# Changes to a minibinder against a Pseudomonas CdiI immunity protein

The target was a CdiI immunity protein domain-containing protein from Pseudomonas.

Target sequence: MKPKPSMMPLIGLLFVFNIENVCDERREEVIVSKNINIDSELSELFDILLRPEFLRYPLGAQDKYIETINYYLEVGDAFDDLFEDMDTYFDQEIHDQRHFMEVLLSCLKRYQSESAPEF

Starting binder sequence: SREELKKKLIEIFKEIKAELRKAFYGFLLLSGLSEEEMRKLRAELEEIIEVIDEKIEEVKKILS

Computed backbone of the complex, before any changes:
Amino acid sequence: MKPKPSMMPLIGLLFVFNIENVCDERREEVIVSKNINIDSELSELFDILLRPEFLRYPLGAQDKYIETINYYLEVGDAFDDLFEDMDTYFDQEIHDQRHFMEVLLSCLKRYQSESAPEF
Amino acid sequence: SREELKKKLIEIFKEIKAELRKAFYGFLLLSGLSEEEMRKLRAELEEIIEVIDEKIEEVKKILS
Repeated sequence: MKPKPSMMPLIGLLFVFNIENVCDERREEVIVSKNINIDSELSELFDILLRPEFLRYPLGAQDKYIETINYYLEVGDAFDDLFEDMDTYFDQEIHDQRHFMEVLLSCLKRYQSESAPEF
Repeated sequence: SREELKKKLIEIFKEIKAELRKAFYGFLLLSGLSEEEMRKLRAELEEIIEVIDEKIEEVKKILS
């Protein structure tokens, strides 16, 4: 029986949006420019700020992040514990935390597909 | 200038905090540790972060 993954490390994945990441004024401007409750704008935000850092992780870690998010989406988790711990630059409330994570999962899978070697 | 040096040093410390957090959670992700172990180690990390914040304040005083 495989132990369930822990949600706690997702804090690190989403740290790019954390208020303690304040030394990057350009990132703050990008974050507040997007409506995080509109799928295309949220996806653009991930593409700009999250994609470069995600792709720097070893592939094993990338796979584990995807597995973890997928697991908690499949079991019906609301991600309240994760979002309670986050102090972000978002100037809007996240209306649907599960949907936020669904968009994130879709983006992460896409990033791996786009960065995979051909041949 | 002195103000530029102060700003740059503070940015270095903030960057260290950010990199430490990312490395820490990346380690936890693959560690196989229990939730209780992870919680205890997170508390240790937050103590280290607090010390770094204290040192940032010292830099502001030294280079005020």

All structures and outcomes below were computed, and none was tested in the laboratory.

## L29R and M38L

With L29R and M38L, the first candidate was expected to be a much weaker binder than the starting design, which remained the current lead. No reliable complex was predicted. On the binder's first helix, L29 had nestled among target P9, A61, K64 and Y65; on its second, M38 had lain against target S6 and M8. A charged arginine probably suited the largely nonpolar site around position 29 poorly, although M38L may have contributed.

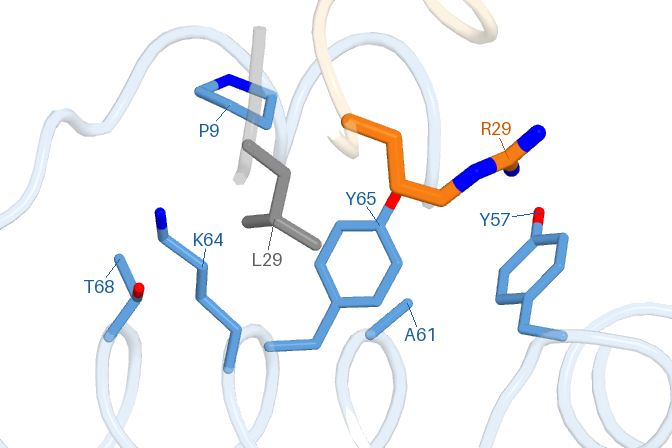
L29R near target P9, A61, K64 and Y65, with the old side chain in gray, the new one in orange and target residues in blue. Here and below, any dashes link polar atoms that lie close in one sampled model; the description keeps to bonds found in a majority of the models.

## L9I, R21Y and L29I

The predicted effect of L9I, R21Y and L29I was positive, and this candidate became the current lead. Binder Y21 traded arginine's salt bridge to target E20 for packing against both E20 and F15, plausibly a good use of an aromatic ring. I29 kept leucine's partners, and position 9 still made no lasting contact. Binder L28 gained contact with target M8 and P9, while binder K22 lost its salt bridge to target E53. No single change could be credited.

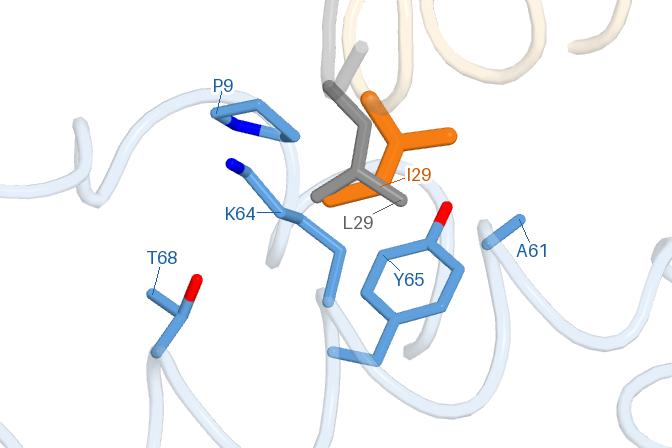
L29I beside target P9, A61, K64 and Y65.

## I48V

I48V had essentially no predicted effect and was not kept. Neither side chain at this second-helix position made sustained contact with the target, and the binder appeared to tolerate the loss of a methylene group there.

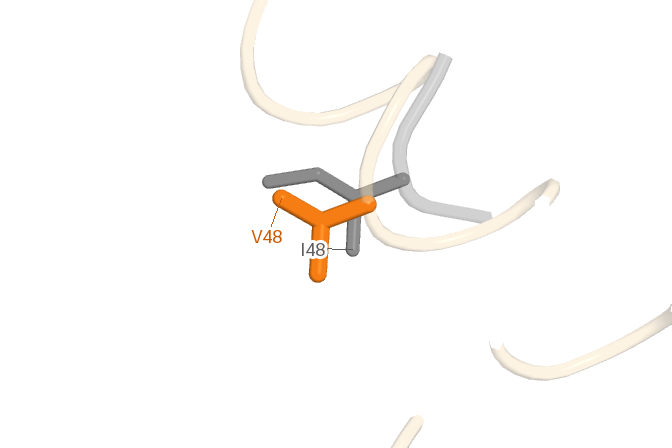
I48V, with no target residue close enough to be drawn.

## L28Q and E35D

Together, L28Q and E35D were expected to hurt severely, and the candidate could not be placed reliably on the target. Binder L28 had covered target M8 and P9, and binder E35 had hydrogen-bonded to target S6. Glutamine may have been too polar for the former role, or aspartate poorly positioned for the latter.

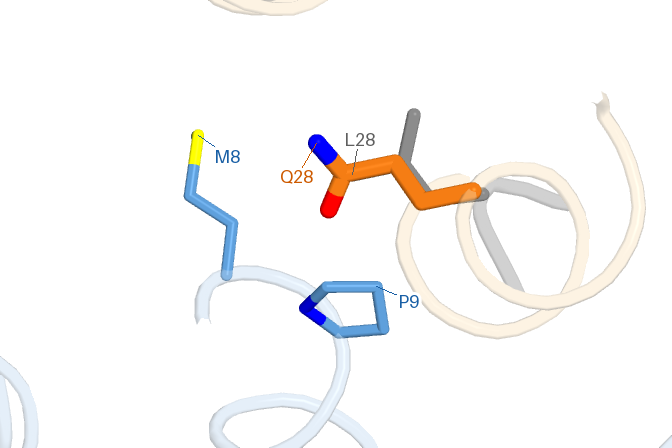
L28Q next to target M8 and P9.

## I29Q, E35M and R42K

A strongly negative effect was predicted for I29Q, E35M and R42K, with no dependable binding arrangement. Binder I29 had sat among target P9, A61, K64 and Y65, where a polar amide was probably unwelcome. Methionine was also ill suited to replace E35's hydrogen bond to target S6, and lysine altered the residue that had paired with target D85.

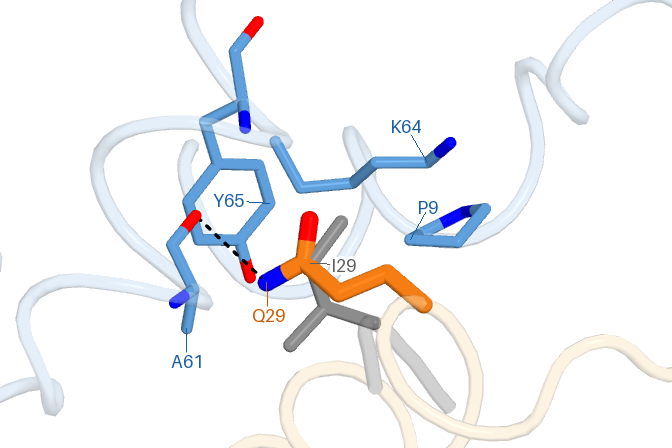
I29Q among target P9, A61, K64 and Y65.

## I29W, L30Y and M38S

The candidate carrying I29W, L30Y and M38S was expected to be a far weaker binder and yielded no convincing complex. Large rings replaced the binder's aliphatic side chains near target A61 and may have crowded that surface. Serine, meanwhile, offered little of the bulk with which M38 had covered target S6, M8 and P9.

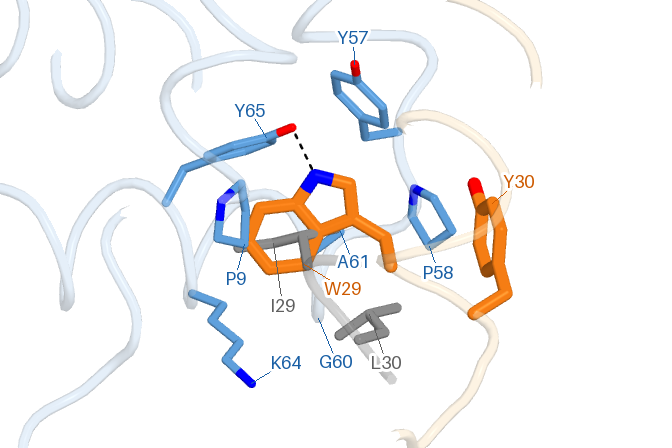
I29W and L30Y near target P9, G60, A61, K64 and Y65.

## L30E and R42K

For L30E with R42K, the predicted effect was neutral, so the current lead stood. Binder E30 still rested against target A61, suggesting that this position did not require a hydrophobic residue. Binder K42 stayed against target M8 but lost the salt bridge to D85, which therefore seemed dispensable, at least in this combination.

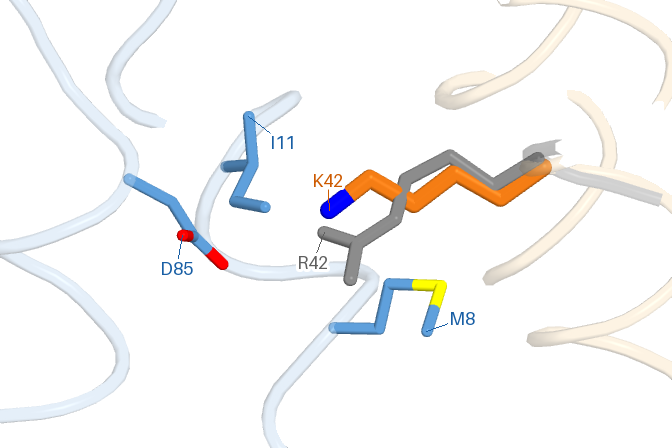
R42K with target M8, I11 and D85.

## L28P and R39Y

L28P and R39Y were expected to hurt greatly, leaving no trustworthy model of the complex. Proline lacks the backbone NH needed for helical hydrogen bonding, so it may have distorted the first helix as well as removing leucine's contact with target M8 and P9. Binder R39 had only grazed M8, making it the less likely cause.

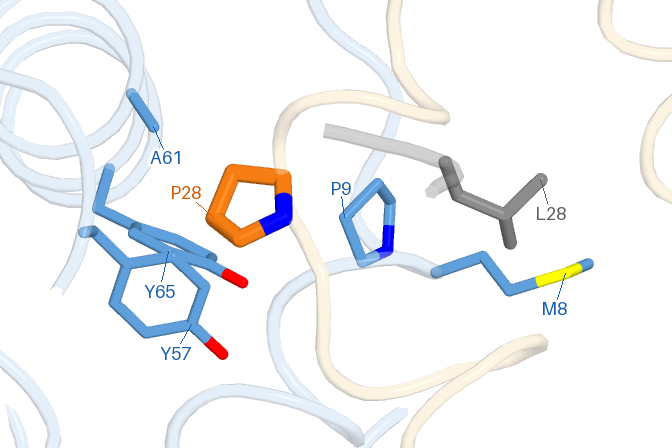
L28P laid onto the earlier design's pose, near target M8, P9 and Y65.

## K14E, A18E and E35V

Combining K14E, A18E and E35V had a large negative predicted effect. The binder shifted on the target. Its E14 formed a backbone hydrogen bond to target N21, and its E18 formed a salt bridge with target R27, where the original residues had made only light contacts. However, binder K17 and Y21 both lost target E20, and V35 could not hydrogen-bond to target S6. The new interactions apparently did not compensate for those displaced.

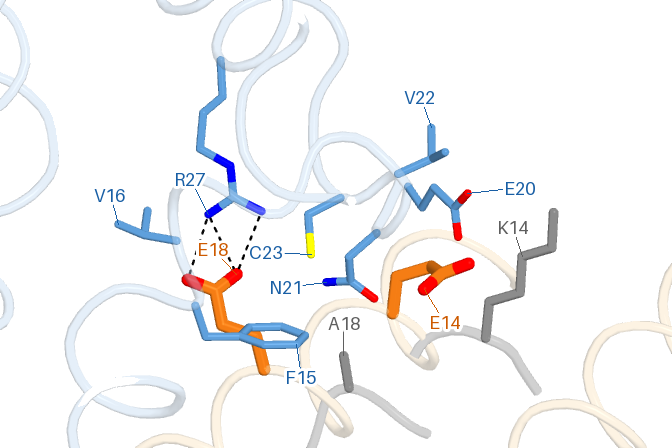
A18E and K14E near target F15, E20, N21, V22, C23 and R27.

## K14L, K17R and Y25H

A weaker binder was expected from K14L, K17R and Y25H. Binder L14 remained peripheral, and R17 did not preserve lysine's salt bridge to target E20. H25 kept tyrosine's contacts with target I11 and G12 and added P9, but its smaller, more polar ring may have covered them less well. Binder Y21 also lost target E20, and binder L28 lost target M8.

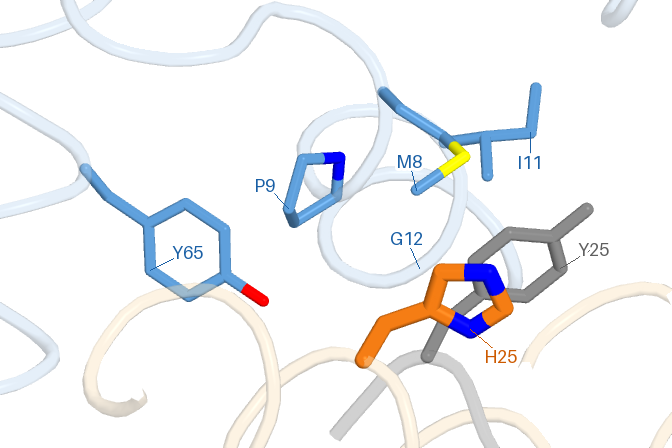
Y25H beside target M8, P9, I11 and G12.

## L30M and E35N

L30M and E35N were expected neither to help nor to hurt, and were not carried forward. Binder M30 reached target G60 as well as A61. Binder N35 preserved the hydrogen bond to target S6, suggesting that this interaction needed a suitable polar group but not a negative charge.

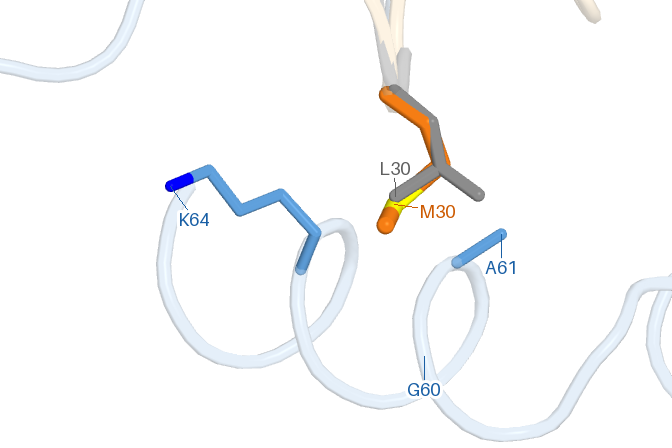
L30M near target G60, A61 and K64.

## L28V and R42N

The predicted effect was negative for L28V with R42N. The shorter V28 lost target M8 and only brushed P9, while N42 kept M8 but not the salt bridge to D85. Binder K17 and Y21 again lost target E20. Since the D85 bridge had earlier been lost without evident cost, reduced packing at position 28 was the more plausible explanation, though it was not isolated.

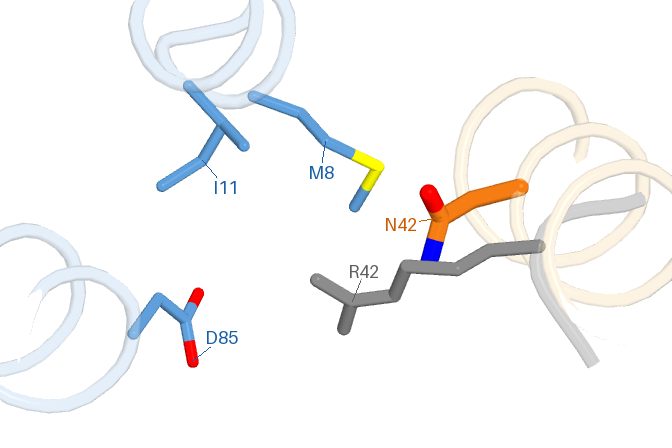
R42N with target M8, I11 and D85.

## I29L and E35R

Restoring leucine through I29L, alongside E35R, was expected to hurt. Binder L29 touched the same target residues as isoleucine, but its neighbor L28 lost target M8. R35 exchanged the hydrogen bond to target S6 for a salt bridge with target D81. Either the subtle difference in shape at position 29 or the loss of the S6 bond could have accounted for the decline.

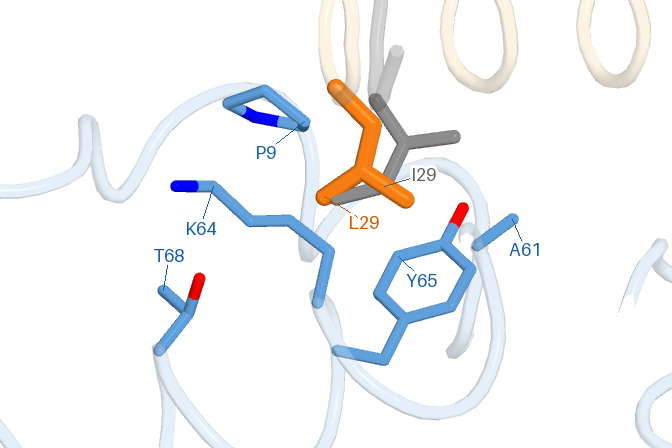
I29L beside target P9, A61, K64 and Y65.

## Y25H and R39Q

With Y25H and R39Q, the candidate was expected to be a much weaker binder, and its position on the target was unresolved. Histidine again replaced the tyrosine that had covered target I11 and G12. Binder R39 had been only marginally in contact with target M8, and the contacts did not explain why this combination fared worse than the earlier one containing H25.

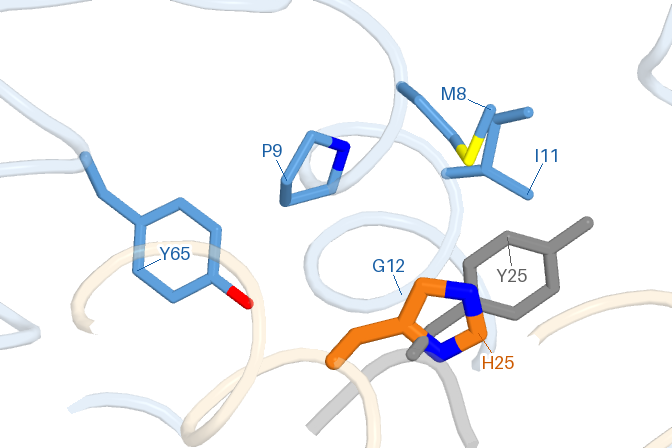
Y25H near target M8, P9, I11 and G12.

## E15R, Y25F and R42M

E15R, Y25F and R42M had a negative predicted effect. Binder F25 lay across target M8, P9, I11 and G12, so the ring still fitted without its hydroxyl. R15 contacted target C23 in place of V22, and M42 retained M8 without the bridge to D85. New polar contacts formed with target N21 and E25, but binder K17 and Y21 lost target E20, and binder K22 lost target F15, which may have outweighed the gains.

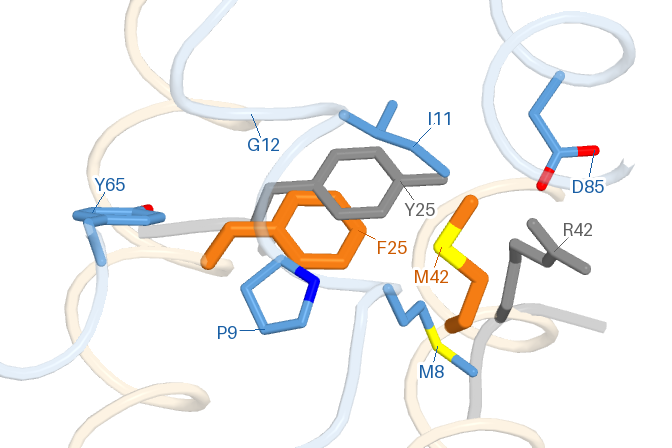
Y25F and R42M with target M8, P9, I11, G12 and D85.

## E15T, L28A and R42Y

The combination of E15T, L28A and R42Y was expected to hurt. Binder T15 made only faint contact with target V22, and Y42 kept target M8 without pairing with D85. Like valine before it, A28 no longer reached target M8, supporting the inference that position 28 needed leucine's length.

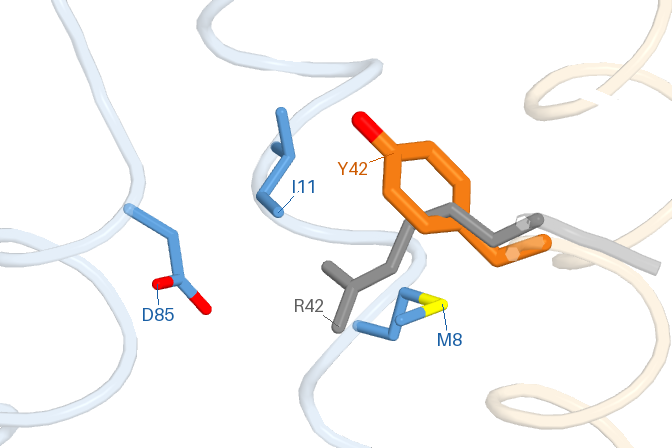
R42Y near target M8, I11 and D85.

## V51K and K55E

The candidate with V51K and K55E was expected to be a stronger binder and became the current lead. Neither second-helix position contacted the target persistently, before or after, so the contacts did not explain the gain. Lysine is generally more helix-favoring than valine and could have paired with E55 one turn away, perhaps stabilizing the binder itself.

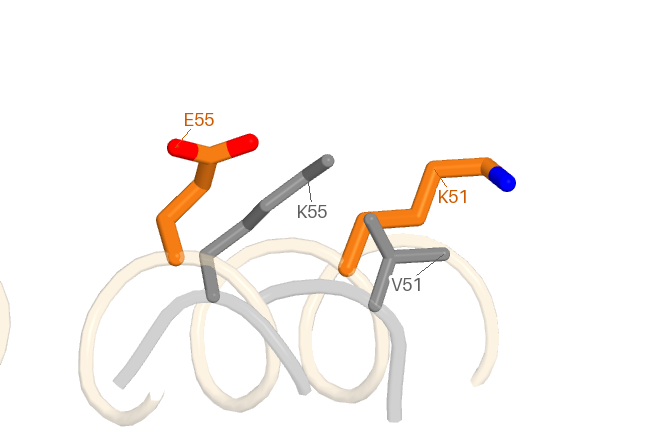
V51K and K55E, with no target residue near enough to be drawn.

## Y25L

Y25L had a sharply negative predicted effect, and no credible complex emerged. In the current lead, binder Y25 had lain over target M8, I11 and G12. As the only change, it showed that leucine could not substitute here, probably because a flat ring better covers the surface left open by glycine's lack of a side chain.

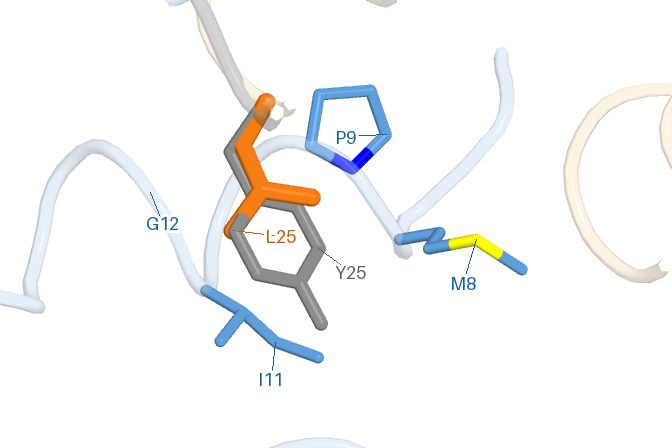
Y25L beside target M8, P9, I11 and G12.

## G26D

G26D was expected to help and was adopted into the current lead. Binder G26 had scarcely reached target Y57 and Y65, whereas aspartate rested against Y57 and hydrogen-bonded to it. Binder K22 also gained a hydrogen bond to Y57. The benefit probably came from engaging this underused tyrosine, and replacing a flexible glycine may also have steadied the helix.

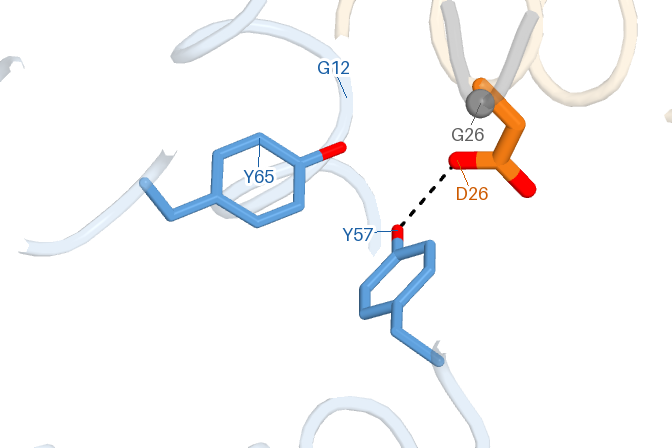
G26D near target G12, Y57 and Y65.

## What the predictions favored

The best design carried L9I, R21Y, G26D, L29I, V51K and K55E. It had a confidently modelled interface and was expected to be a much stronger binder than the starting design.

Final binder sequence: SREELKKKIIEIFKEIKAELYKAFYDFLILSGLSEEEMRKLRAELEEIIEKIDEEIEEVKKILS

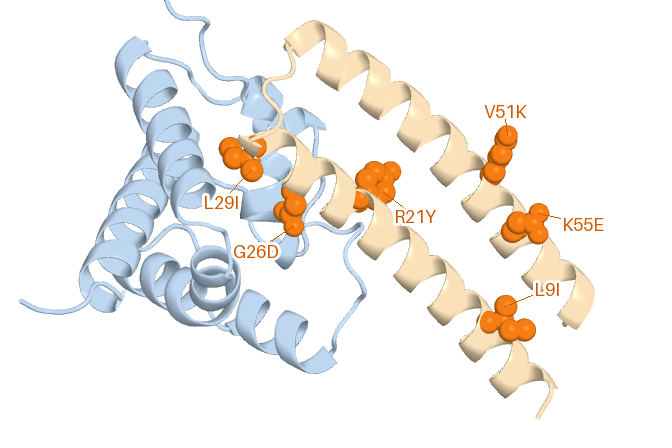
The final complex, with the target in pale blue, the binder in pale orange and side chains that differ from the start as orange spheres.

The predictions favored a mainly nonpolar interface carried by the binder's first helix: an aromatic ring, preferably tyrosine, at position 25 over target M8, I11 and G12; leucine at 28 against target M8 and P9; and isoleucine at 29 among target P9, A61, K64 and Y65. Around these, they favored binder Y21 against target F15 and E20, and binder D26 and K22 hydrogen-bonded to target Y57.

On the second helix, the better candidates kept M38 over target S6, M8 and P9, and a hydrogen bond to S6 from glutamate or asparagine at 35. Binder position 30 tolerated glutamate or methionine, and lysine could stand in at 42 without the salt bridge to target D85.

The predictions disfavored leucine at binder position 25. Less certainly, because these changes came in combinations, they argued against histidine at 25, shorter or polar residues or proline at 28, charged, polar or bulky residues at 29, and new peripheral contacts gained at the expense of those with target E20 or S6.